Biochemist: The target is RsfS, a bacterial ribosomal silencing factor. Its sequence is: MPRRPASLDVVHSAALAAHSKKARDPVALDLRDLKGVADYFFICSASSEVQVKAVAEAIEDKLRSLGARPWHVEGREGRRWVLLDYVDVVVHVFHEKTREYYMLDRLWGDARSVDLGLDDAD

The starting nanobody, numbered sequentially rather than by an antibody scheme, is: QWQLVESGGGLVQAGGSLRLSCTASGFTSRISLAGWYRQTAGNEREWVAFIISLRILFYADSVKGRFTISRDNAKNTVYLQMNSLKPEDTAVYYCATMSADYDDGLSWGQGTPVTVSS

Folding the sequences together gives this model.
């Protein structure tokens, strides 16, 4: 059985999977210095409920291929905010209107961002 | 129709404690995000503490070590225990909640005023 992947590798894999489904505004936040219970958040947006589902499933599929399963999942039925909790990494896939309207990005603005390497190379 | 019901605000001397509560009445979906924000006159609301899912806690630097957010899922209630209060904590405190399984987005309470006298 493969070992559980390092939390930063989980972040990068989630980002690539989200990118493959055209997720927007990806951000990864380094939380290790903030006394949280997770090492990283990965956050991205989609423009429709269908795309939210597609992005979340792509992330789950990619991380499963690396031997990771979520400890907890929320929001699958609503498809406006899907939360995938991988313990050391928490993935958030938002419908863009949900993310924009509630200004949730400001809650995480003090955390240090992680370079995702997601420029124009697809 | 469901609502957020806030309580526990009031007047307290510096160094004192208050416990704020926020209950989602009439709402049976699980609360996925809950947080407390505060606002002083002439300023934007600032976040204070929030809890995501079951276990992920964040605190603003200005309240770390003094405030504790917690939840009671059986009662659909979120608490903010506020200790060692300072006059700078004087504000209207707002509860905000969101259920990832319910399509209403982020919900806000009416606010509960907290005054900390020096």
């Amino acid at each position: 059985m493969p070992r559980r992947p390092a939390s930063l590798d989980v972040v990068h894999s989630a980002a690539l999977a989200a990118h493959s489904k055209k997720a927007r505004d990806p951000v990864a936040l380094d939380l290790r210095d903030l006394k949280g219970v997770a090492d990283y958040f990965f956050i991205c947006s989609a423009s429709s409920e269908v795309q939210v589902k597609a992005v979340a499933e792509a992330i789950e599929d990619k991380l499963r291929s690396l031997g990771a399963r979520p400890w907890h999942v929320e929001g699958r039925e609503g498809r406006r905010w899907v939360l995938l909790d991988y313990v050391d990494v928490v993935v958030h896939v938002f419908h863009e209107k949900t993310r924009e309207y509630y200004m949730l990005d400001r809650l995480w603005g003090d955390a240090r961002s992680v370079d995702l390497g997601l420029d124009d190379a697809d | 129709q469901w609502q957020l019901v806030e309580s526990g605000g009031g007047l307290v001397q510096a160094g004192g404690s208050l416990r704020l509560s926020c209950t989602a009445s009439g709402f049976t979906s699980r609360i996925s995000l809950a947080g407390w924000y505060r606002q002083t006159a002439g300023n934007e609301r600032e976040w204070v503490a929030f809890i995501i899912s079951l276990r992920i806690l964040f605190y603003a630097d200005s309240v770390k070590g003094r405030f504790t957010i917690s939840r009671d899922n059986a009662k659909n209630t979120v608490y903010l225990q506020m200790n060692s209060l300072k006059p700078e904590d004087t504000a209207v405190y707002y509860c905000a909640t969101m259920s990832a399984d319910y399509d209403d987005g982020l919900s806000w309470g009416q606010g509960t005023p907290v005054t900390v006298s020096s």

What is the site like?

Structural biologist: It spans strands, neighbouring loops and a helix, mixing aromatic and aliphatic side chains with several charges. All structures and binding effects here are computed predictions, not laboratory measurements.

Biochemist: Does Ser53Gly, in the nanobody's CDR2, improve affinity?

Structural biologist: No, predicted affinity is steady. Neither design docks convincingly, so the start remains the parent, our best design so far.

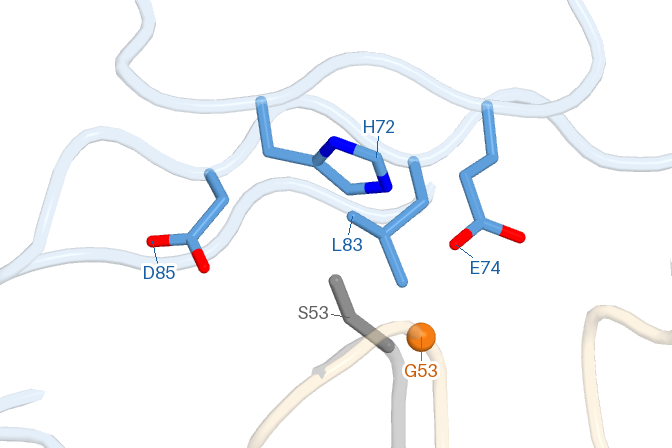
Ser53Gly near target Glu74, Leu83 and Asp85, with the old side chain gray, the new orange and the target blue. These views use one predicted model apiece and draw its polar contacts as dashes; only those that persist from model to model count as bonds in the text.

Biochemist: Is Asp104Glu, in CDR3, better, worse or the same?

Structural biologist: About the same in predicted binding. The longer acid still gives no reliable placement, and the parent stays.

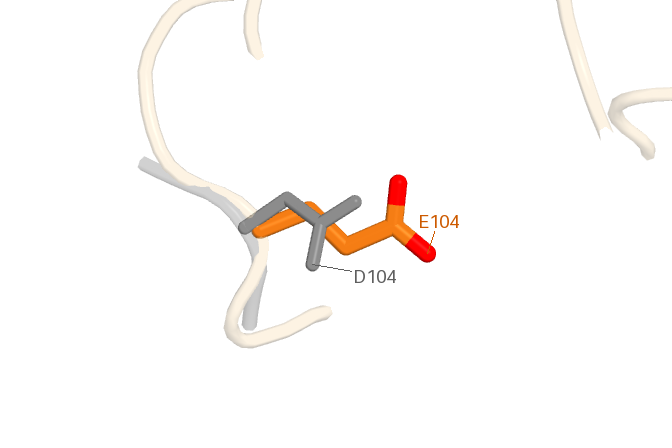
Asp104Glu, with no target residue close enough to draw.

Biochemist: What would you expect from Ile52Val in CDR2 with Ala100His in CDR3?

Structural biologist: Probably nothing. This mutant also lacks a dependable pose, so neither substitution is kept.

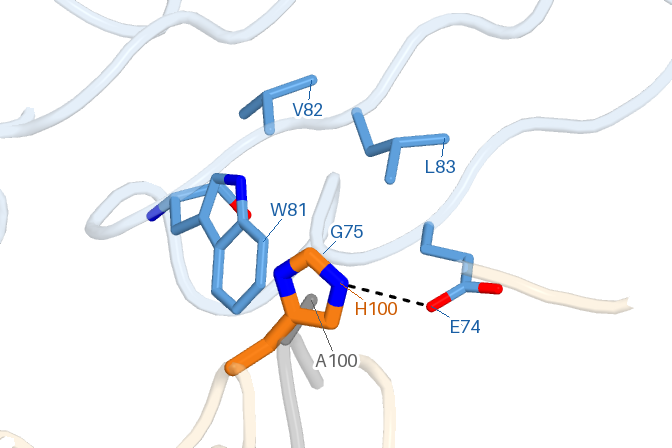
Ala100His near target Glu74, Trp81 and Leu83.

Biochemist: Would Ile52Phe be a step backward?

Structural biologist: No, a predicted step forward, and it becomes the parent. A defined pose appears, with the ring against target Phe41, Trp81, Leu83, His92 and Trp108. In this background, the larger side chain seems to anchor CDR2 on that mostly hydrophobic patch.

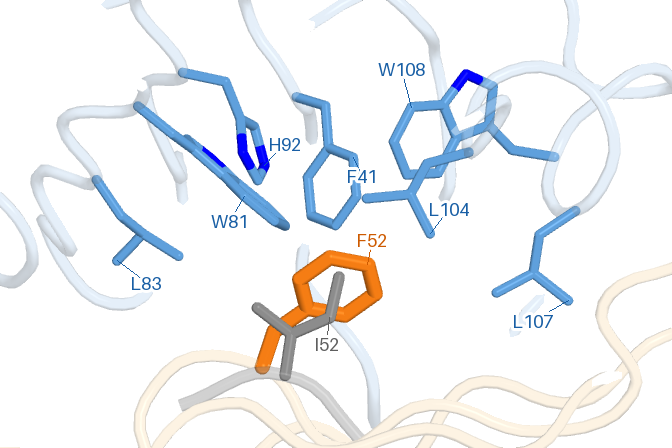
Ile52Phe among target Phe41, Trp81, Leu83, His92 and Trp108.

Biochemist: Does Leu33Tyr in CDR1, together with Ser53Trp, improve affinity?

Structural biologist: No, predicted affinity drops sharply. In the parent, Leu33 rests on target Trp81, while Ser53 touches target Leu83 and hydrogen-bonds to Asp85. The mutant has no credible pose, perhaps because one or both rings crowd the interface.

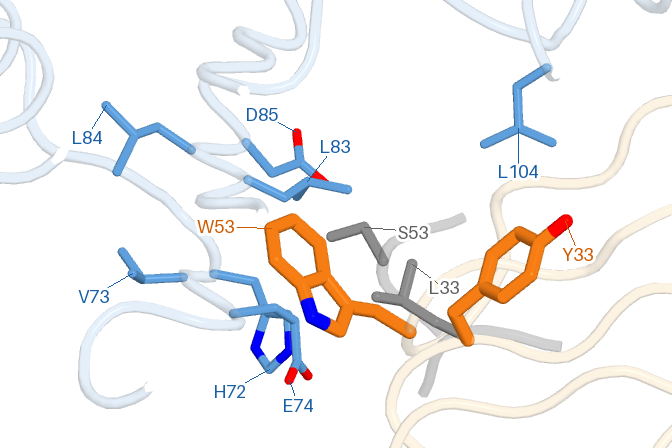
Ser53Trp and Leu33Tyr laid onto the parent's pose, near target Glu74, Leu83, Asp85 and Leu104.

Biochemist: How does Ser53Gly with Phe58Leu, both in CDR2, compare with the parent?

Structural biologist: Better, by prediction, and both carry forward. Position 53 gives up its hydrogen bond to target Asp85, and position 58 moves from target Leu31, Leu107 and Trp108 to Val37 and Phe41. The nanobody shifts, bringing its Tyr37 onto target Met103. The smaller side chains may let it seat differently.

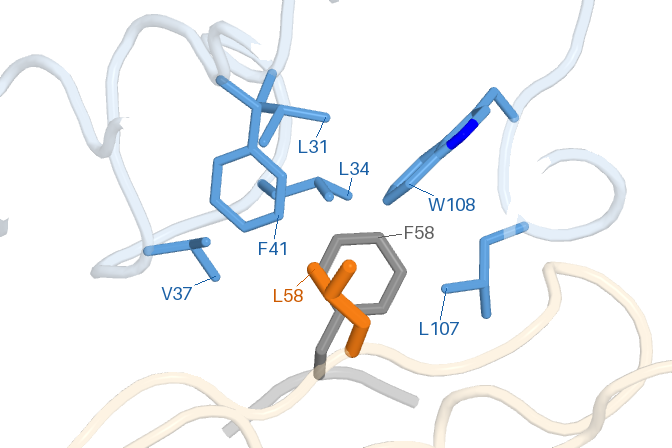
Phe58Leu near target Leu31, Val37, Phe41, Leu107 and Trp108.

Biochemist: What should Phe50Val in CDR2 and Asp103Gln in CDR3 do to binding?

Structural biologist: Probably weaken it. Phe50 covers target Leu104 and Leu107, whereas valine reaches only Leu107. Gln103 makes a backbone hydrogen bond with target Arg80, which the aspartate only grazes. Lost packing may outweigh that bond, though the substitutions aren't separated.

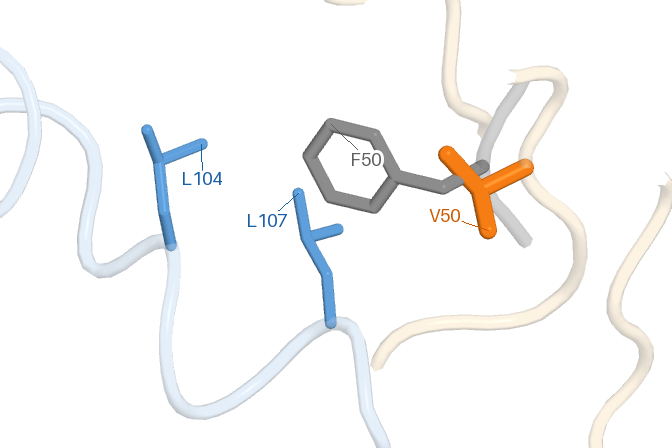
Phe50Val beside target Leu104 and Leu107.

Biochemist: Would reverting position 52, with Phe52Ile, be a step backward?

Structural biologist: No, a large predicted step forward, giving a new parent. Isoleucine keeps target Phe41, Trp81 and His92, and trades Leu107 for Leu83 and Leu104. The binder's framework Trp47 also gains hydrogen bonds to the backbone of target Met103 and Leu104. With Gly53 and Leu58 present, the branched side chain apparently fits better than the ring, so the preference here depends on the neighbours.

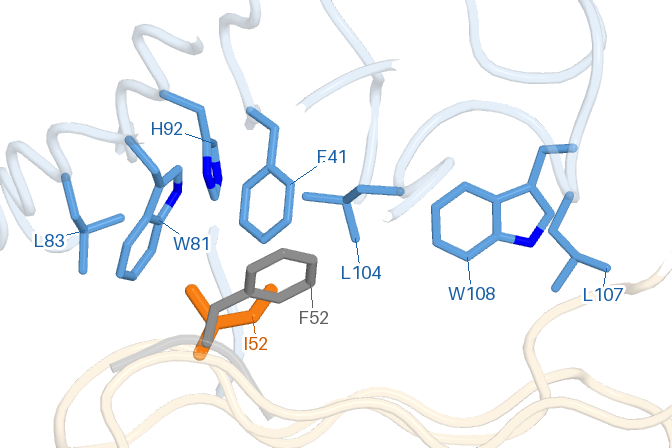
Phe52Ile among target Phe41, Trp81, Leu83, His92 and Leu104.

Biochemist: Does Gly53Phe, with Thr97Met in CDR3, improve affinity?

Structural biologist: No, computed affinity falls steeply, and the placement becomes uncertain. Gly53 just brushes target Glu74, Trp81 and Leu83, where a ring may not fit. Thr97 makes a backbone hydrogen bond with target Tyr102, which methionine could disturb indirectly.

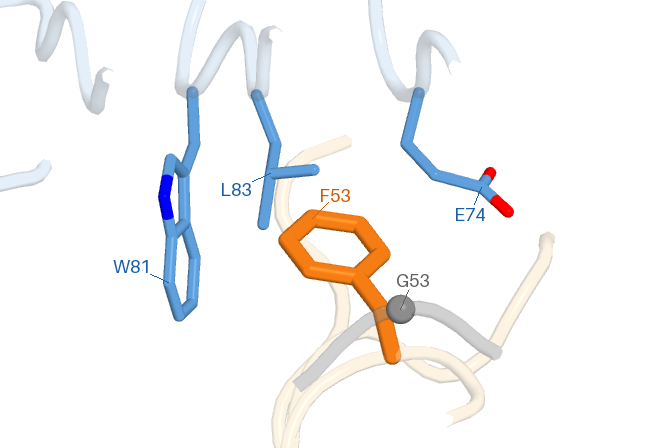
Gly53Phe near target Glu74, Trp81 and Leu83.

Biochemist: Is Phe50Val with Gly53Ala better, worse or the same?

Structural biologist: Far worse in the prediction. Position 50 loses target Tyr102 and Leu104, while Ala53 presses on target Leu83. The pose shifts, breaking the salt bridge from binder Arg30 to target Glu74 and putting binder Asp61 near the like charge of target Asp110. Either substitution could be responsible.

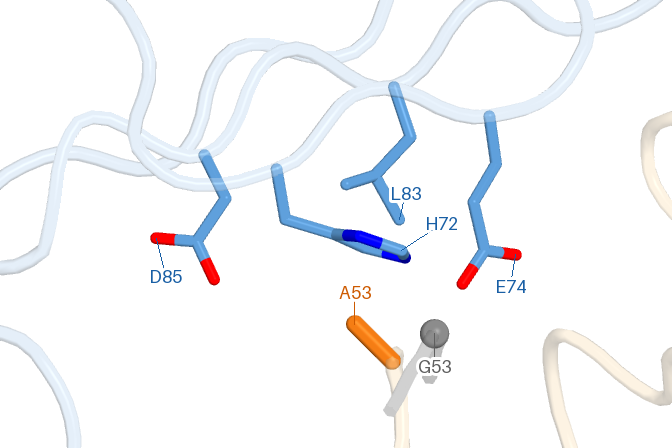
Gly53Ala near target His72, Glu74, Leu83 and Asp85.

Biochemist: What would you expect Ser32Tyr, in CDR1, to do to binding?

Structural biologist: Probably weaken it greatly. Serine hydrogen-bonds to target Glu74 and lies against Trp81. Tyrosine touches both but loses the bond, and the salt bridge from binder Glu44 to target Arg106 goes too. The spot seems to suit a short polar group.

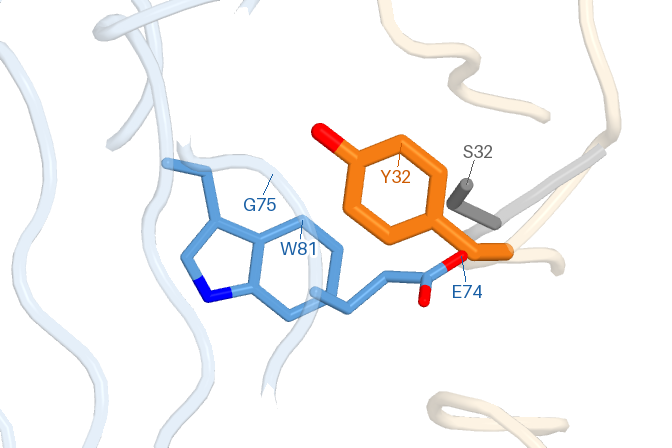
Ser32Tyr beside target Glu74, Gly75 and Trp81.

Biochemist: Would Arg55Thr in CDR2, with Ala100His, be a setback?

Structural biologist: Yes, predicted binding worsens severely, with no trustworthy pose. Arg55 forms a salt bridge with target Asp85, leans on Trp71 and hydrogen-bonds to the backbone of Gly36, Val37 and Val87. Threonine lacks that reach and charge. Binder Ala100 has no consistent contact, so I suspect the arginine's loss, though histidine may contribute.

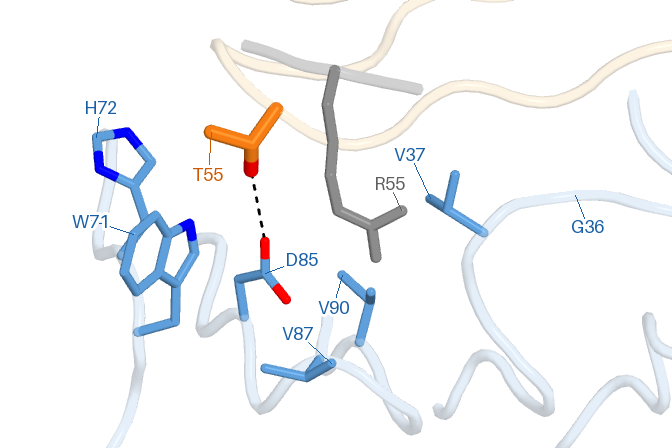
Arg55Thr near target Gly36, Val37, Trp71, Asp85 and Val87.

Biochemist: Does Met98Gly, in CDR3, improve affinity?

Structural biologist: No, modelled affinity drops. Methionine lies against target Trp81 and Tyr102, with a backbone hydrogen bond to the latter. Glycine scarcely reaches that tyrosine, and binder Tyr37 loses its hold on it too. Hydrophobic bulk here probably supports the surrounding contacts.

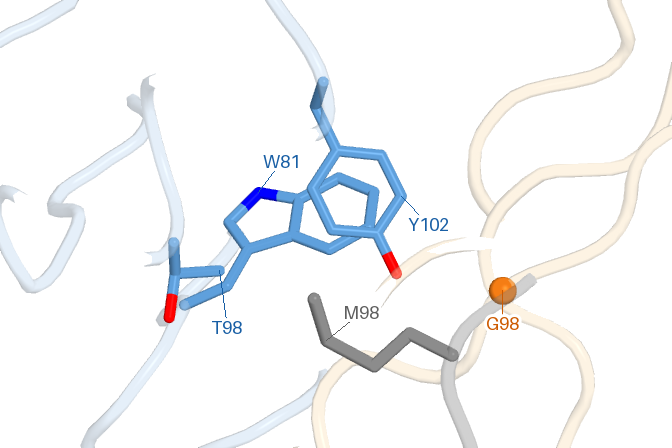
Met98Gly near target Trp81, Thr98 and Tyr102.

Biochemist: How does Ser32Asp with Arg55Ser compare with the parent?

Structural biologist: Far worse, as computed, and the mutant has no settled placement. Aspartate would put a negative charge where serine bonds to target Glu74, while losing arginine removes the partner of target Asp85. Both look unsuited to this acidic patch, but I can't apportion the effect.

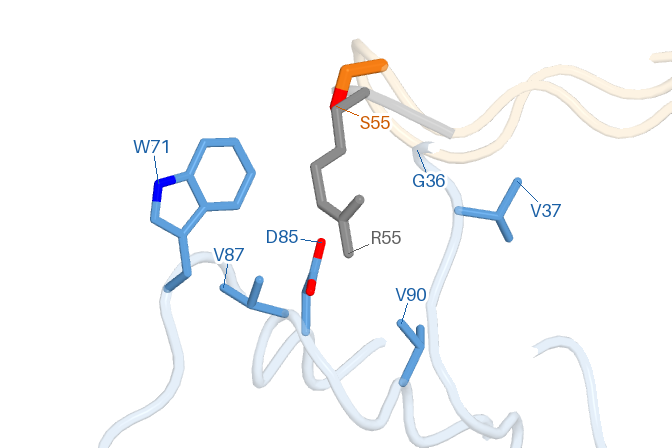
Arg55Ser laid onto the parent's pose, near target Val37, Trp71, Asp85 and Val87.

Biochemist: What should Arg30Ser, in CDR1, do to binding?

Structural biologist: Probably weaken it a great deal. The salt bridge to target Glu74 disappears, and serine finds no lasting contact. Binder Leu33 and Tyr37 also slip off target Tyr102, suggesting that the charge pair helps align the wider interface.

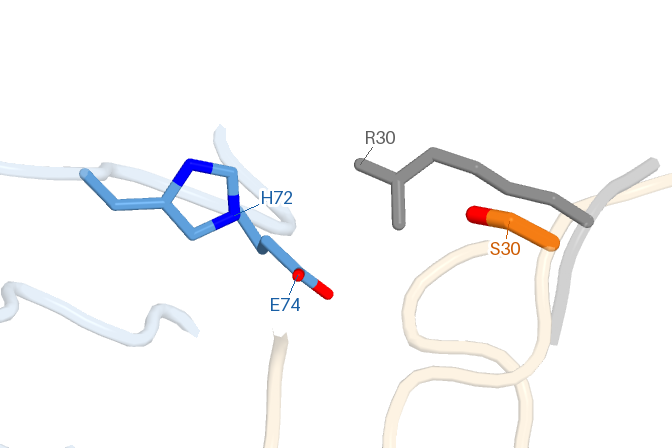
Arg30Ser near target His72 and Glu74.

Biochemist: Would Ile52Tyr with Ile56Met, both in CDR2, be a step backward?

Structural biologist: Yes, a large one in predicted binding, with no convincing pose. Ile52 sits in the hydrophobic patch around target Trp81 and Leu83, and Ile56 meets target Phe41 and Val90. Tyrosine's bulk and hydroxyl may be hard to bury, or flexible methionine may fit poorly.

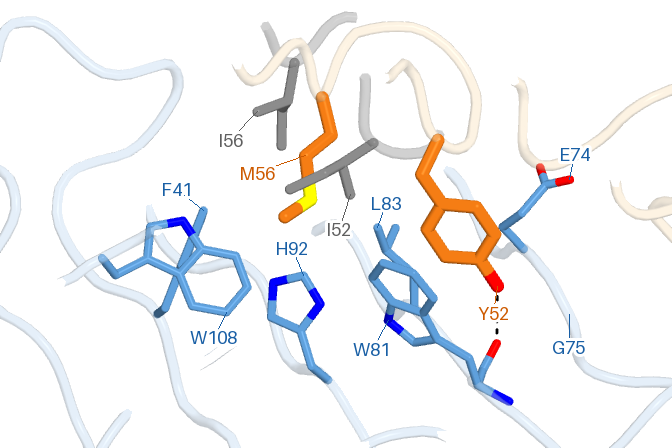
Ile52Tyr and Ile56Met near target Phe41, Trp81, Leu83 and His92.

Biochemist: Does Leu58Phe with Met98Leu improve affinity?

Structural biologist: No, predicted affinity drops heavily, and docking becomes unreliable. Leu58 nestles against target Val37 and Phe41, and Met98 against target Trp81 and Tyr102. Both replacements remain hydrophobic, so shape probably matters, but the contacts don't reveal at which position.

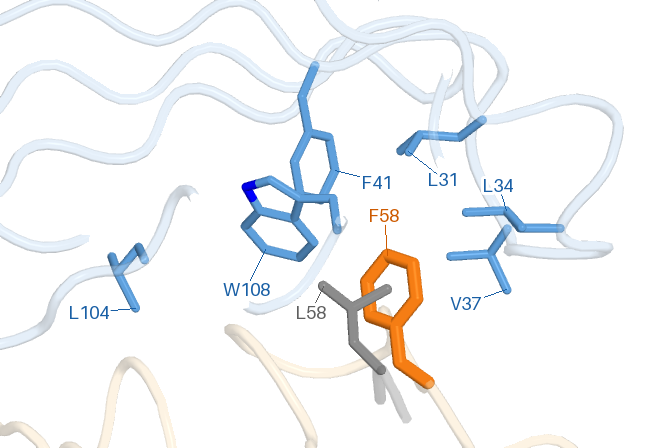
Leu58Phe near target Leu34, Val37, Phe41 and Trp108.

Biochemist: Which design is best overall?

Structural biologist: The parent produced by Phe52Ile, which has a confident modelled interface and is predicted to bind far better than the start. Its only net substitutions are Ser53Gly and Phe58Leu. Since Ser53Gly alone changes little, Leu58 appears decisive, though whether it needs Gly53 is untested. The sequence is: QWQLVESGGGLVQAGGSLRLSCTASGFTSRISLAGWYRQTAGNEREWVAFIIGLRILLYADSVKGRFTISRDNAKNTVYLQMNSLKPEDTAVYYCATMSADYDDGLSWGQGTPVTVSS

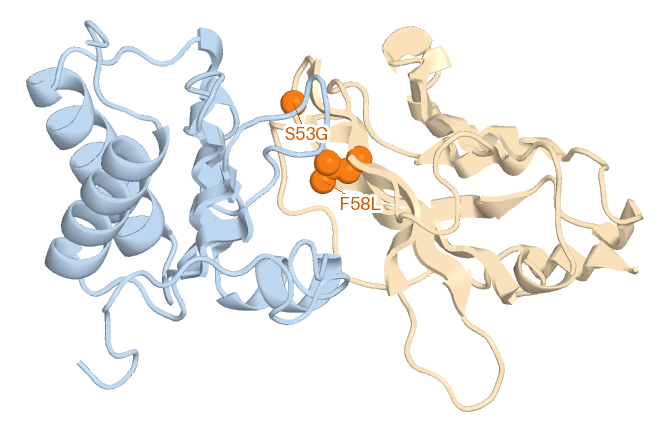
The whole final complex, with the target pale blue, the binder pale orange, and Ser53Gly and Phe58Leu as orange spheres.

Biochemist: So what does this target want from a binder?

Structural biologist: The predictions favor a closely fitted, hydrophobic CDR2: Ile52 among target Phe41, Trp81 and Leu83, Leu58 on target Val37 and Phe41, and probably Phe50, Ile56 and a tiny residue at 53. Beside it, they favor Arg30 and a short hydrogen-bonding Ser32 for target Glu74, and apparently Arg55 for target Asp85 and the nearby backbone. Binder Met98 and the framework aromatics Tyr37 and Trp47 hold the target stretch from Tyr102 to Trp108.

They disfavor removing those arginines, enlarging position 32 or stripping the side chain from 98. Less certainly, because the evidence comes from paired substitutions, they disfavor shrinking 50 or adding bulk at 53 or 58. Once Gly53 and Leu58 are in place, they also favor avoiding a ring at 52, even though phenylalanine there helps the starting design.